# Reshaping a minibinder for an ASCH domain protein

The target was an ASCH domain-containing protein from Alphaproteobacteria.

Target sequence: MKSMSIWNPFASLIVKGFKLYETRTWAAPKSLIGQRIGIASTKCIQPGQRAHFDDPEFQRFYERLGLPDKLTDMPNGYMLGSAILEGVELMTPEFMAEVSDEEQAYGWWQEGFYAWRMTDPVEFEKPVQVKGAQGIWNWSAPDGIEAKGRQAPHPSQSADLRWGVRPA

Starting binder sequence: SKEEYLEKLYKVAYSALENKDYEKAAIVTQYVRKKYKDDEELILSSLGQGFSEVFFMAMKLGPKSLKGIDDLEEKAEEVIKEYEKLQ

Folding the sequences together gives this model.
Amino acid sequence: MKSMSIWNPFASLIVKGFKLYETRTWAAPKSLIGQRIGIASTKCIQPGQRAHFDDPEFQRFYERLGLPDKLTDMPNGYMLGSAILEGVELMTPEFMAEVSDEEQAYGWWQEGFYAWRMTDPVEFEKPVQVKGAQGIWNWSAPDGIEAKGRQAPHPSQSADLRWGVRPA
Amino acid sequence: SKEEYLEKLYKVAYSALENKDYEKAAIVTQYVRKKYKDDEELILSSLGQGFSEVFFMAMKLGPKSLKGIDDLEEKAEEVIKEYEKLQ
């Protein structure tokens, strides 16, 4: 299974269904679109990661989720679960205008960059420790690994706000 | 090696960002984005996330466009050489 490394809490938010887009300056590789991708959390806490976590707009949404309030209390350096990389959206002003404030707080949003649409999130019952300095891009799950069940987007990301697109 | 080269480029880009040399940080990260646009291992890695963060911050805080930058590779190499002299 191809896997990607993401800073916490954003990795956790994806597998728990609270974050619908992973934001990057690259478009996703075309070969990965439609595939289930493993979601690993990074081991080391970076300054930009801490600055984003401490941002008041991020915290306005994050604090209501009942998740750890310190980066060091999160499962860092683990394969947390998986999601389907269903598609890639170019960040146009038109697209970003339809993305909820909550979703925008959970990533980096700027014209000309890319939103990777993550669907069908699966969180593992027990996170699996990963080794090495780079993310495990070709990871095999241990035998007997269990998921907490498939998760729908959290109610704060209801069907009316799903994928960050406003209802017609 | 490719890994050592990319780690050097990241250190250069991050140092430029810290020094508020936003155009230089953007040049290096745009060069990496274009040169390695199909490199799945890099793009999915923690280093790839680091490059994305630096590029995002550089464009947010600095230049509105890199449109006027001709010969991106040459400009990126000039930034790398400049930062190697500062070590």

Nothing was measured in a lab: every structure and every change in binding here is a model's prediction.

## Helix 4 and its neighbours

The first design carried S52->K + K60->I, both in binder helix 4. S52 had rested against target R24 and T25, hydrogen bonding to the latter, while K60 only grazed target Q110. With these mutations, the binder was predicted to hold the target far less firmly. No reliable binding arrangement emerged. A long, positive lysine may have been a poor neighbour for the target's R24.

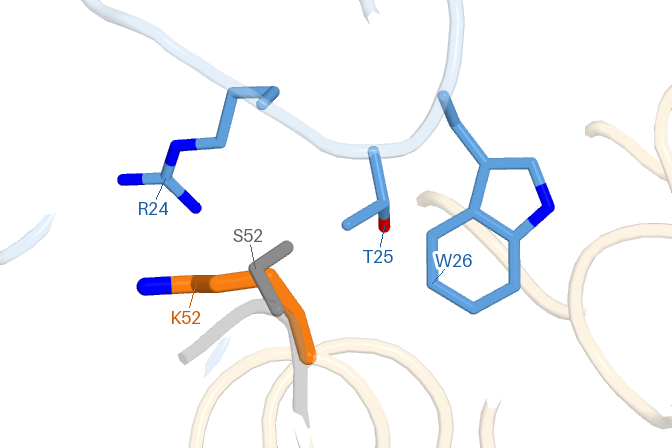
S52->K beside target R24, T25 and W26, with the old side chain in gray, the new one in orange and target residues in blue. The close-ups each come from a single predicted structure, whose polar contacts are dashed; only those that persist from model to model count as bonds in the text.

Next, again from the starting binder, came Y14->L + S46->D + F55->Y. Y14, in helix 1, had touched target P47. In helix 4, S46 had brushed target S5 and T42, and F55 had leaned on target T25 and F113. In this variant, predicted binding was weaker than in the running best. L14 made no lasting contact, D46 stayed marginal, and Y55 kept the old partners. Binder Q49 also lost its hydrogen bond to the backbone of target W7, so small losses may have added up.

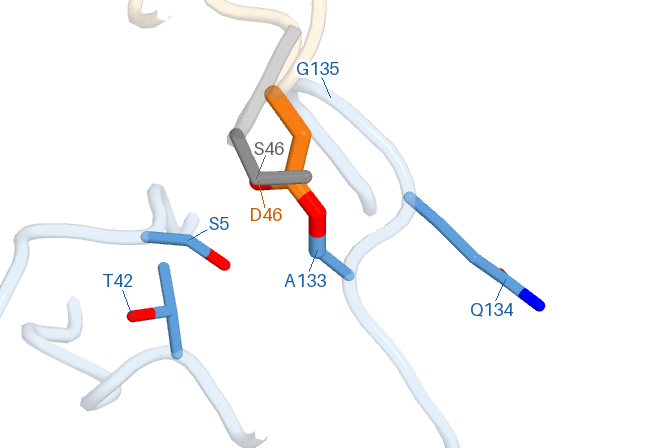
S46->D near target S5, T42, Q134 and G135.

F51->H + F56->E replaced two rings on helix 4. F51 had met target W26, and F56 had nestled among target W108, W109, Q110 and F113. Per the model, binding moved sharply downward, and the binder could not be placed with confidence. A charged glutamate was probably a poor match for such an aromatic patch, though H51 may have contributed.

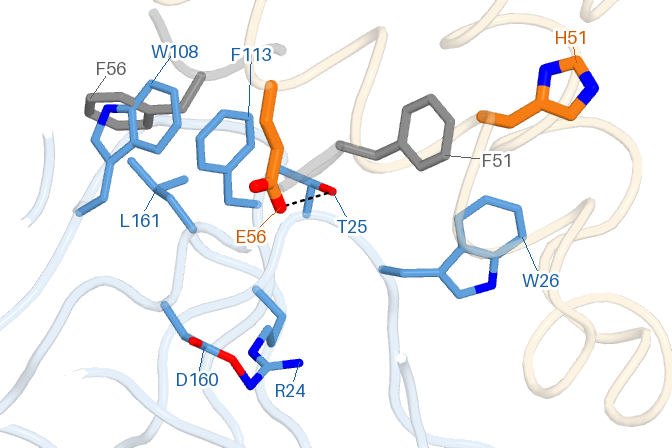
F51->H + F56->E with target T25, W26, W108 and F113.

## Helices 2 and 3 alongside helix 4

R33->W + E40->D + S52->Y spanned three helices. R33, in helix 2, had hydrogen bonded to target T25 and W26, near S52's site. E40, in helix 3, had formed a salt bridge with target K2 and a hydrogen bond with target S31. The computed verdict was a large loss. The binder shifted: W33 reached target F113 but lacked the bond to T25, the shorter D40 touched only target P29, and Y52 bonded to the backbone of target T23. The added bulk apparently could not replace the lost polar contacts.

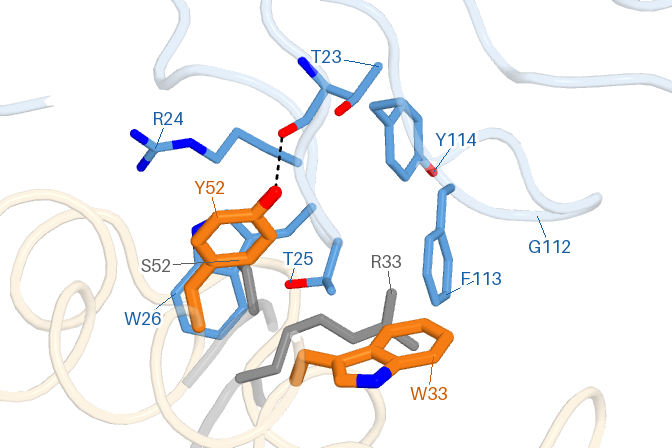
R33->W + S52->Y among target T23, R24, T25, W26 and F113.

E40->M + L44->V + F56->G altered that same glutamate, the ring beside target W108 and F113, and a helix 3 leucine that had contacted target S3, M4, L32, W116 and W137. Modelled binding dropped steeply, leaving no trustworthy complex to inspect. Stripping the ring from position 56 was a plausible cause, especially as glycine also tends to loosen helices, but the mutations were not tested separately.

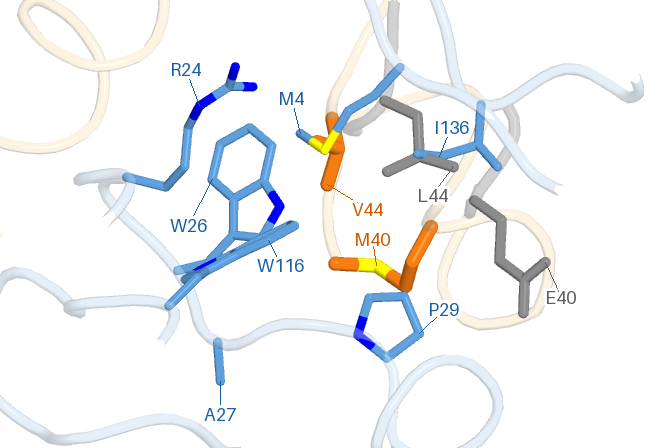
E40->M + L44->V with target M4, P29, W116 and I136.

In E41->A + L42->F + F55->Y, the old helix 3 residues E41 and L42 had touched target W137 and W26 respectively, and F55 had touched target T25 and F113. The binder was predicted to hold on about as firmly, so the starting design remained the running best. A41 gained a backbone hydrogen bond with target G135, F42 merely skimmed target Q134, and Y55 had no steady partner. Gains and losses may have cancelled, or these side chains mattered little.

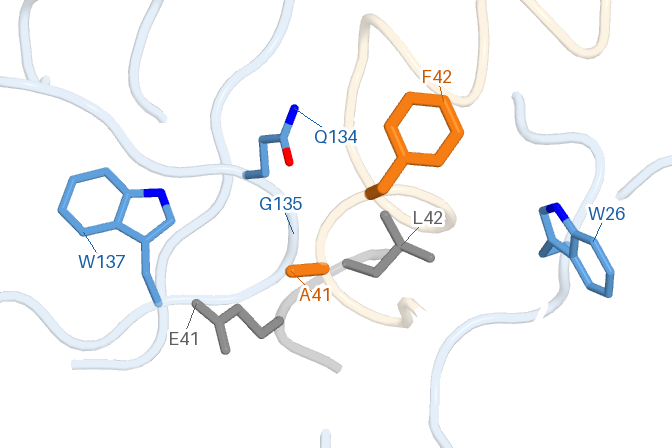
E41->A + L42->F near target W26, Q134, G135 and W137.

## Around target W108 and I136

S52->L + F56->Y changed the serine bonded to target T25 and the phenylalanine in the target's W108 and F113 patch. In this variant, predicted binding was stronger, and it became the running best. L52 gave up the hydrogen bonds but spread across target T23, R24, T25, W108 and F113, while Y56 stayed against target W108, Q110 and F113. Binder R33 also gained a bond to the backbone of target G112. Broader nonpolar contact, with a ring retained at 56, probably helped, though neither mutation could claim the credit alone.

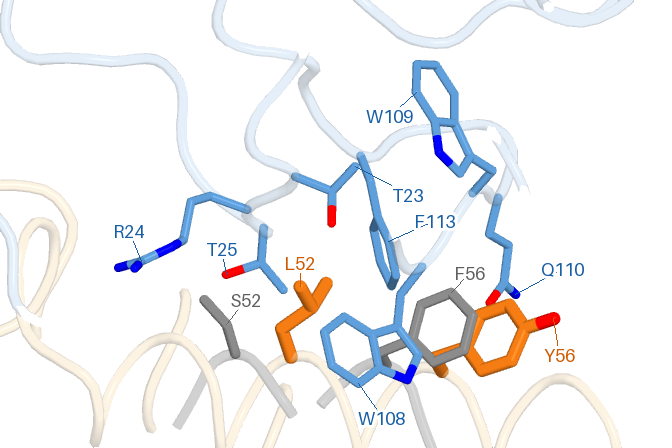
S52->L + F56->Y against target R24, T25, W108, Q110 and F113.

On that background came L44->S + L52->S + E53->F. L44 had sat against target M4, L32 and W116, L52 had the broad contacts just described, and E53, in helix 4, had touched target W7, G48 and W108. Per the model, binding moved upward, making this the running best, with Y56 carried along.

S44 now lay against target G135 and hydrogen bonded to the backbone of target I136, as did binder E41. The restored S52 regained its bond to the backbone of target T25. F53 kept the glutamate's neighbours, and a ring plausibly suited those tryptophans better than a charge did. The gain belonged to the combination, so it did not establish serine as better than leucine at 52.

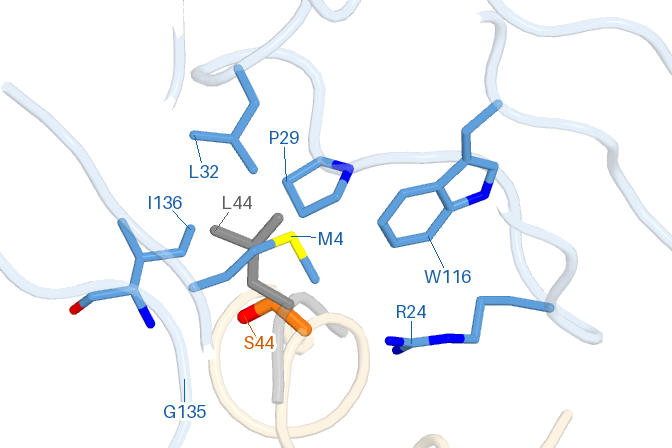
L44->S with target M4, L32, W116, G135 and I136.

## Around target W7, R24 and T25

Starting from the binder with S44, F53 and Y56, the next design was R33->F + F53->L. R33 had hydrogen bonded to target T25 and G112, and F53 had met target W7, G48 and W108. The model's verdict was a large loss. The binder moved on the target, F33 reached target F113 but lacked arginine's side-chain bonds, and L53 retained only target W7. Both a polar anchor and an aromatic contact seemed to have been weakened.

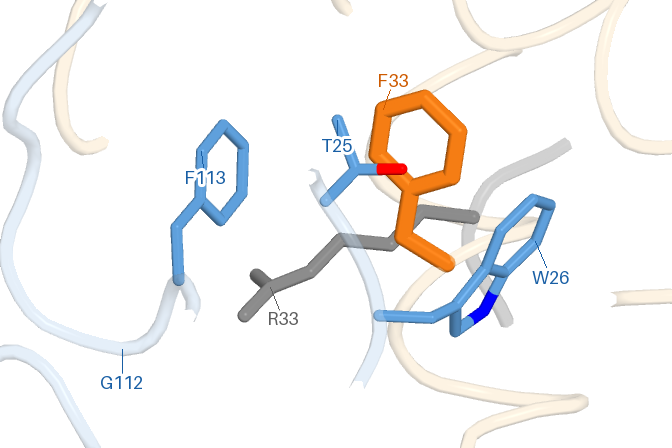
R33->F beside target T25, W26, G112 and F113.

I43->V + Q49->Y followed. I43, in helix 3, had fitted against target W26, P29 and W116. Q49, in helix 4, had hydrogen bonded to target E22 and the backbone of target W7. Binding fell steeply in the prediction. The smaller V43 no longer reached target P29, and Y49 kept touching target W7, R24 and W108 without the hydrogen bonds. Simply occupying the glutamine's site was probably not enough.

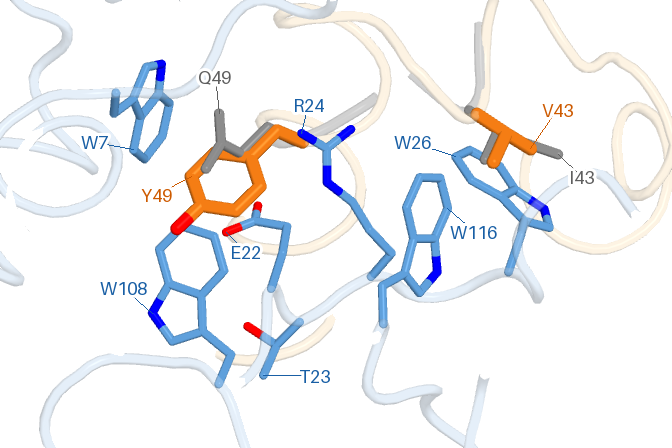
I43->V + Q49->Y among target W7, E22, R24, W26, W108 and W116.

R33->L + L42->M + F55->M replaced the arginine bonded to target T25 and G112, the leucine on target W26, and the ring on target F113. With these mutations, the binder was expected to hold the target less firmly. Both methionines kept the old partners, and L33 still lay against target T25 and W26. Leucine cannot make side-chain hydrogen bonds, a likely cost, and binder E41 and S44 also lost theirs to target I136.

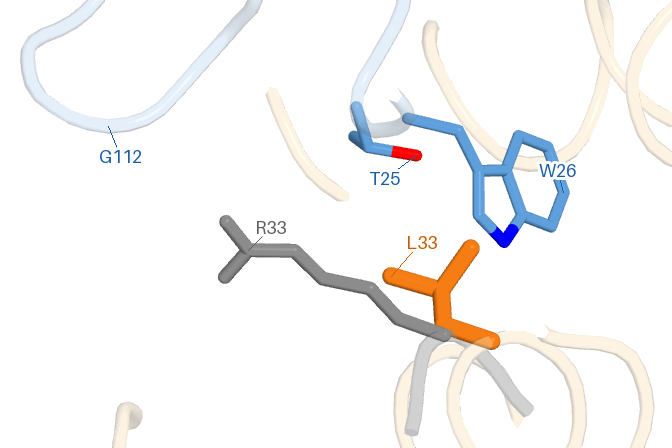
R33->L next to target T25, W26 and G112.

R33->H + L42->Y + Q49->I revisited the same arginine and leucine beside target W26, along with the glutamine linking target W7 and E22. In this variant, computed binding was far weaker than in the running best. H33 kept a bond to target T25 but none to G112, Y42 stayed on target W26, and I49 touched target S5, I6 and W7 without hydrogen bonding. Thinning the polar contacts at both 33 and 49 may explain the size of the drop.

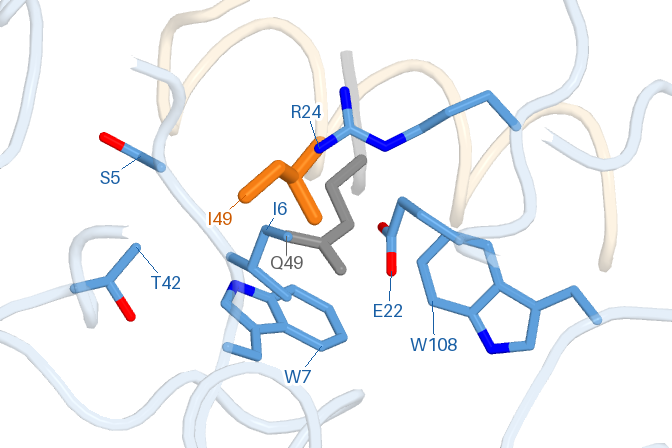
Q49->I with target S5, I6, W7, E22 and R24.

S46->L + S52->T enlarged two helix 4 serines. S46 had hydrogen bonded to target W7 and, through its backbone, target Q134; S52 had bonded to target T25. Per the model, binding moved sharply downward. The binder shifted, and L46 was left with only glancing contact at target Q134 and G135. Since T52 still bonded to target T25, suspicion fell more on position 46.

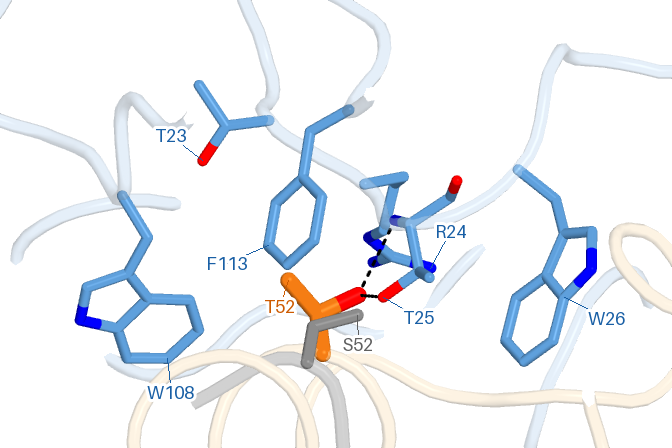
S52->T among target R24, T25, W108 and F113.

In R33->L + E40->L + F51->Y, the outgoing R33 had bonded to target T25 and G112, E40 had bonded to target S31, and F51 had only brushed target W26. The predicted verdict was a large loss. Without a dependable structure, no new contacts could explain it, although trading two hydrogen-bonding side chains for leucines may have removed what held the binder in register.

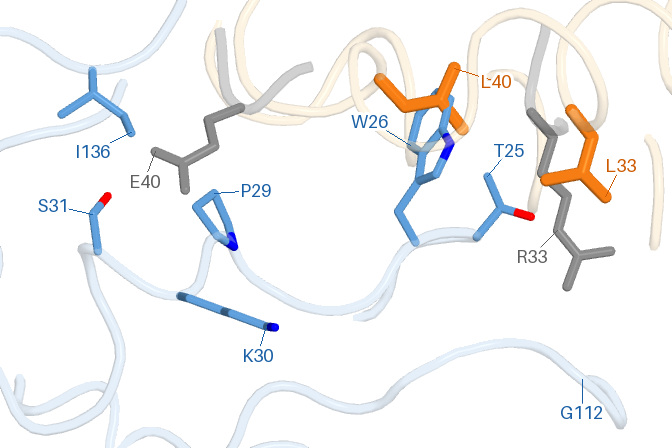
R33->L + E40->L, overlaid on the earlier design's pose, near target T25, W26, P29, S31 and G112.

Q49->F + S52->Y put rings in place of the glutamine bonded to target W7 and E22 and the serine bonded to target T25. Binding dropped, according to the model. The binder repositioned, with F49 leaving those partners to lie among target M4, R24, Q134, G135 and I136, and Y52 bonding to the backbone of target T23. The new contacts seemed to compensate only partly for the original ones.

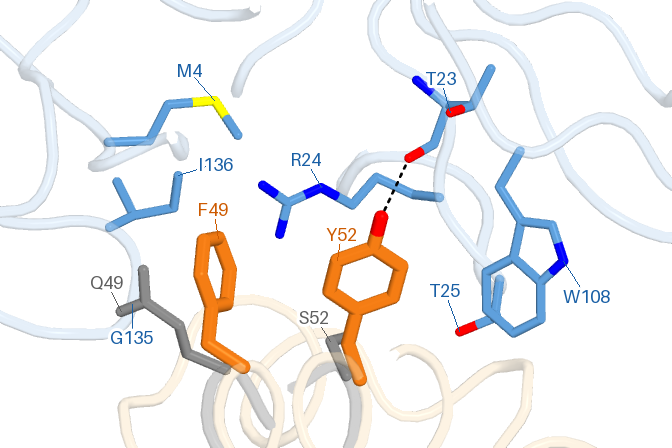
Q49->F + S52->Y, with the old binder overlaid on the new pose, beside target M4, T23, R24, W108 and I136.

## The interface as a whole

The best design overall was the eighth, which differed from the start by L44->S + E53->F + F56->Y. It was predicted to bind far better than the starting binder, and its interface was modelled with confidence.

Final binder sequence: SKEEYLEKLYKVAYSALENKDYEKAAIVTQYVRKKYKDDEELISSSLGQGFSFVFYMAMKLGPKSLKGIDDLEEKAEEVIKEYEKLQ

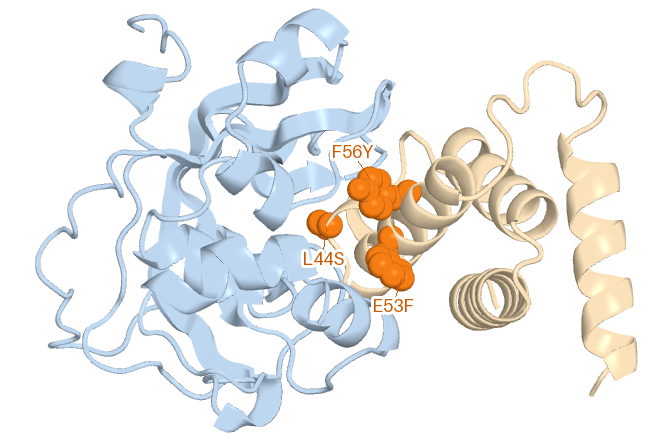
The final complex, with the target in pale blue, the binder in pale orange and the side chains changed from the start as orange spheres.

Every design changed several residues, so lessons about single positions remain inferences. The predictions favored a binder with specific polar anchors: R33 for target T25 and G112, Q49 for target W7 and E22, and small serines at 44 and 46 for target I136 and W7. Every design that replaced binder R33, S46 or Q49 fared worse.

Around those anchors, the predictions favored rings facing the target's aromatic residues, with binder F53 against target W7 and W108, and binder Y56 against target W108 and F113. They also favored keeping binder I43 against target W26, P29 and W116, and binder E40 beside target S31. Serine and leucine at binder position 52 each appeared in an improved design, while positions 41, 42 and 55 tolerated some change. The choices to avoid were those that accompanied predicted losses: swapping the polar anchors for greasy or aromatic side chains, putting lysine, tyrosine or possibly threonine at 52, and removing the ring from 56.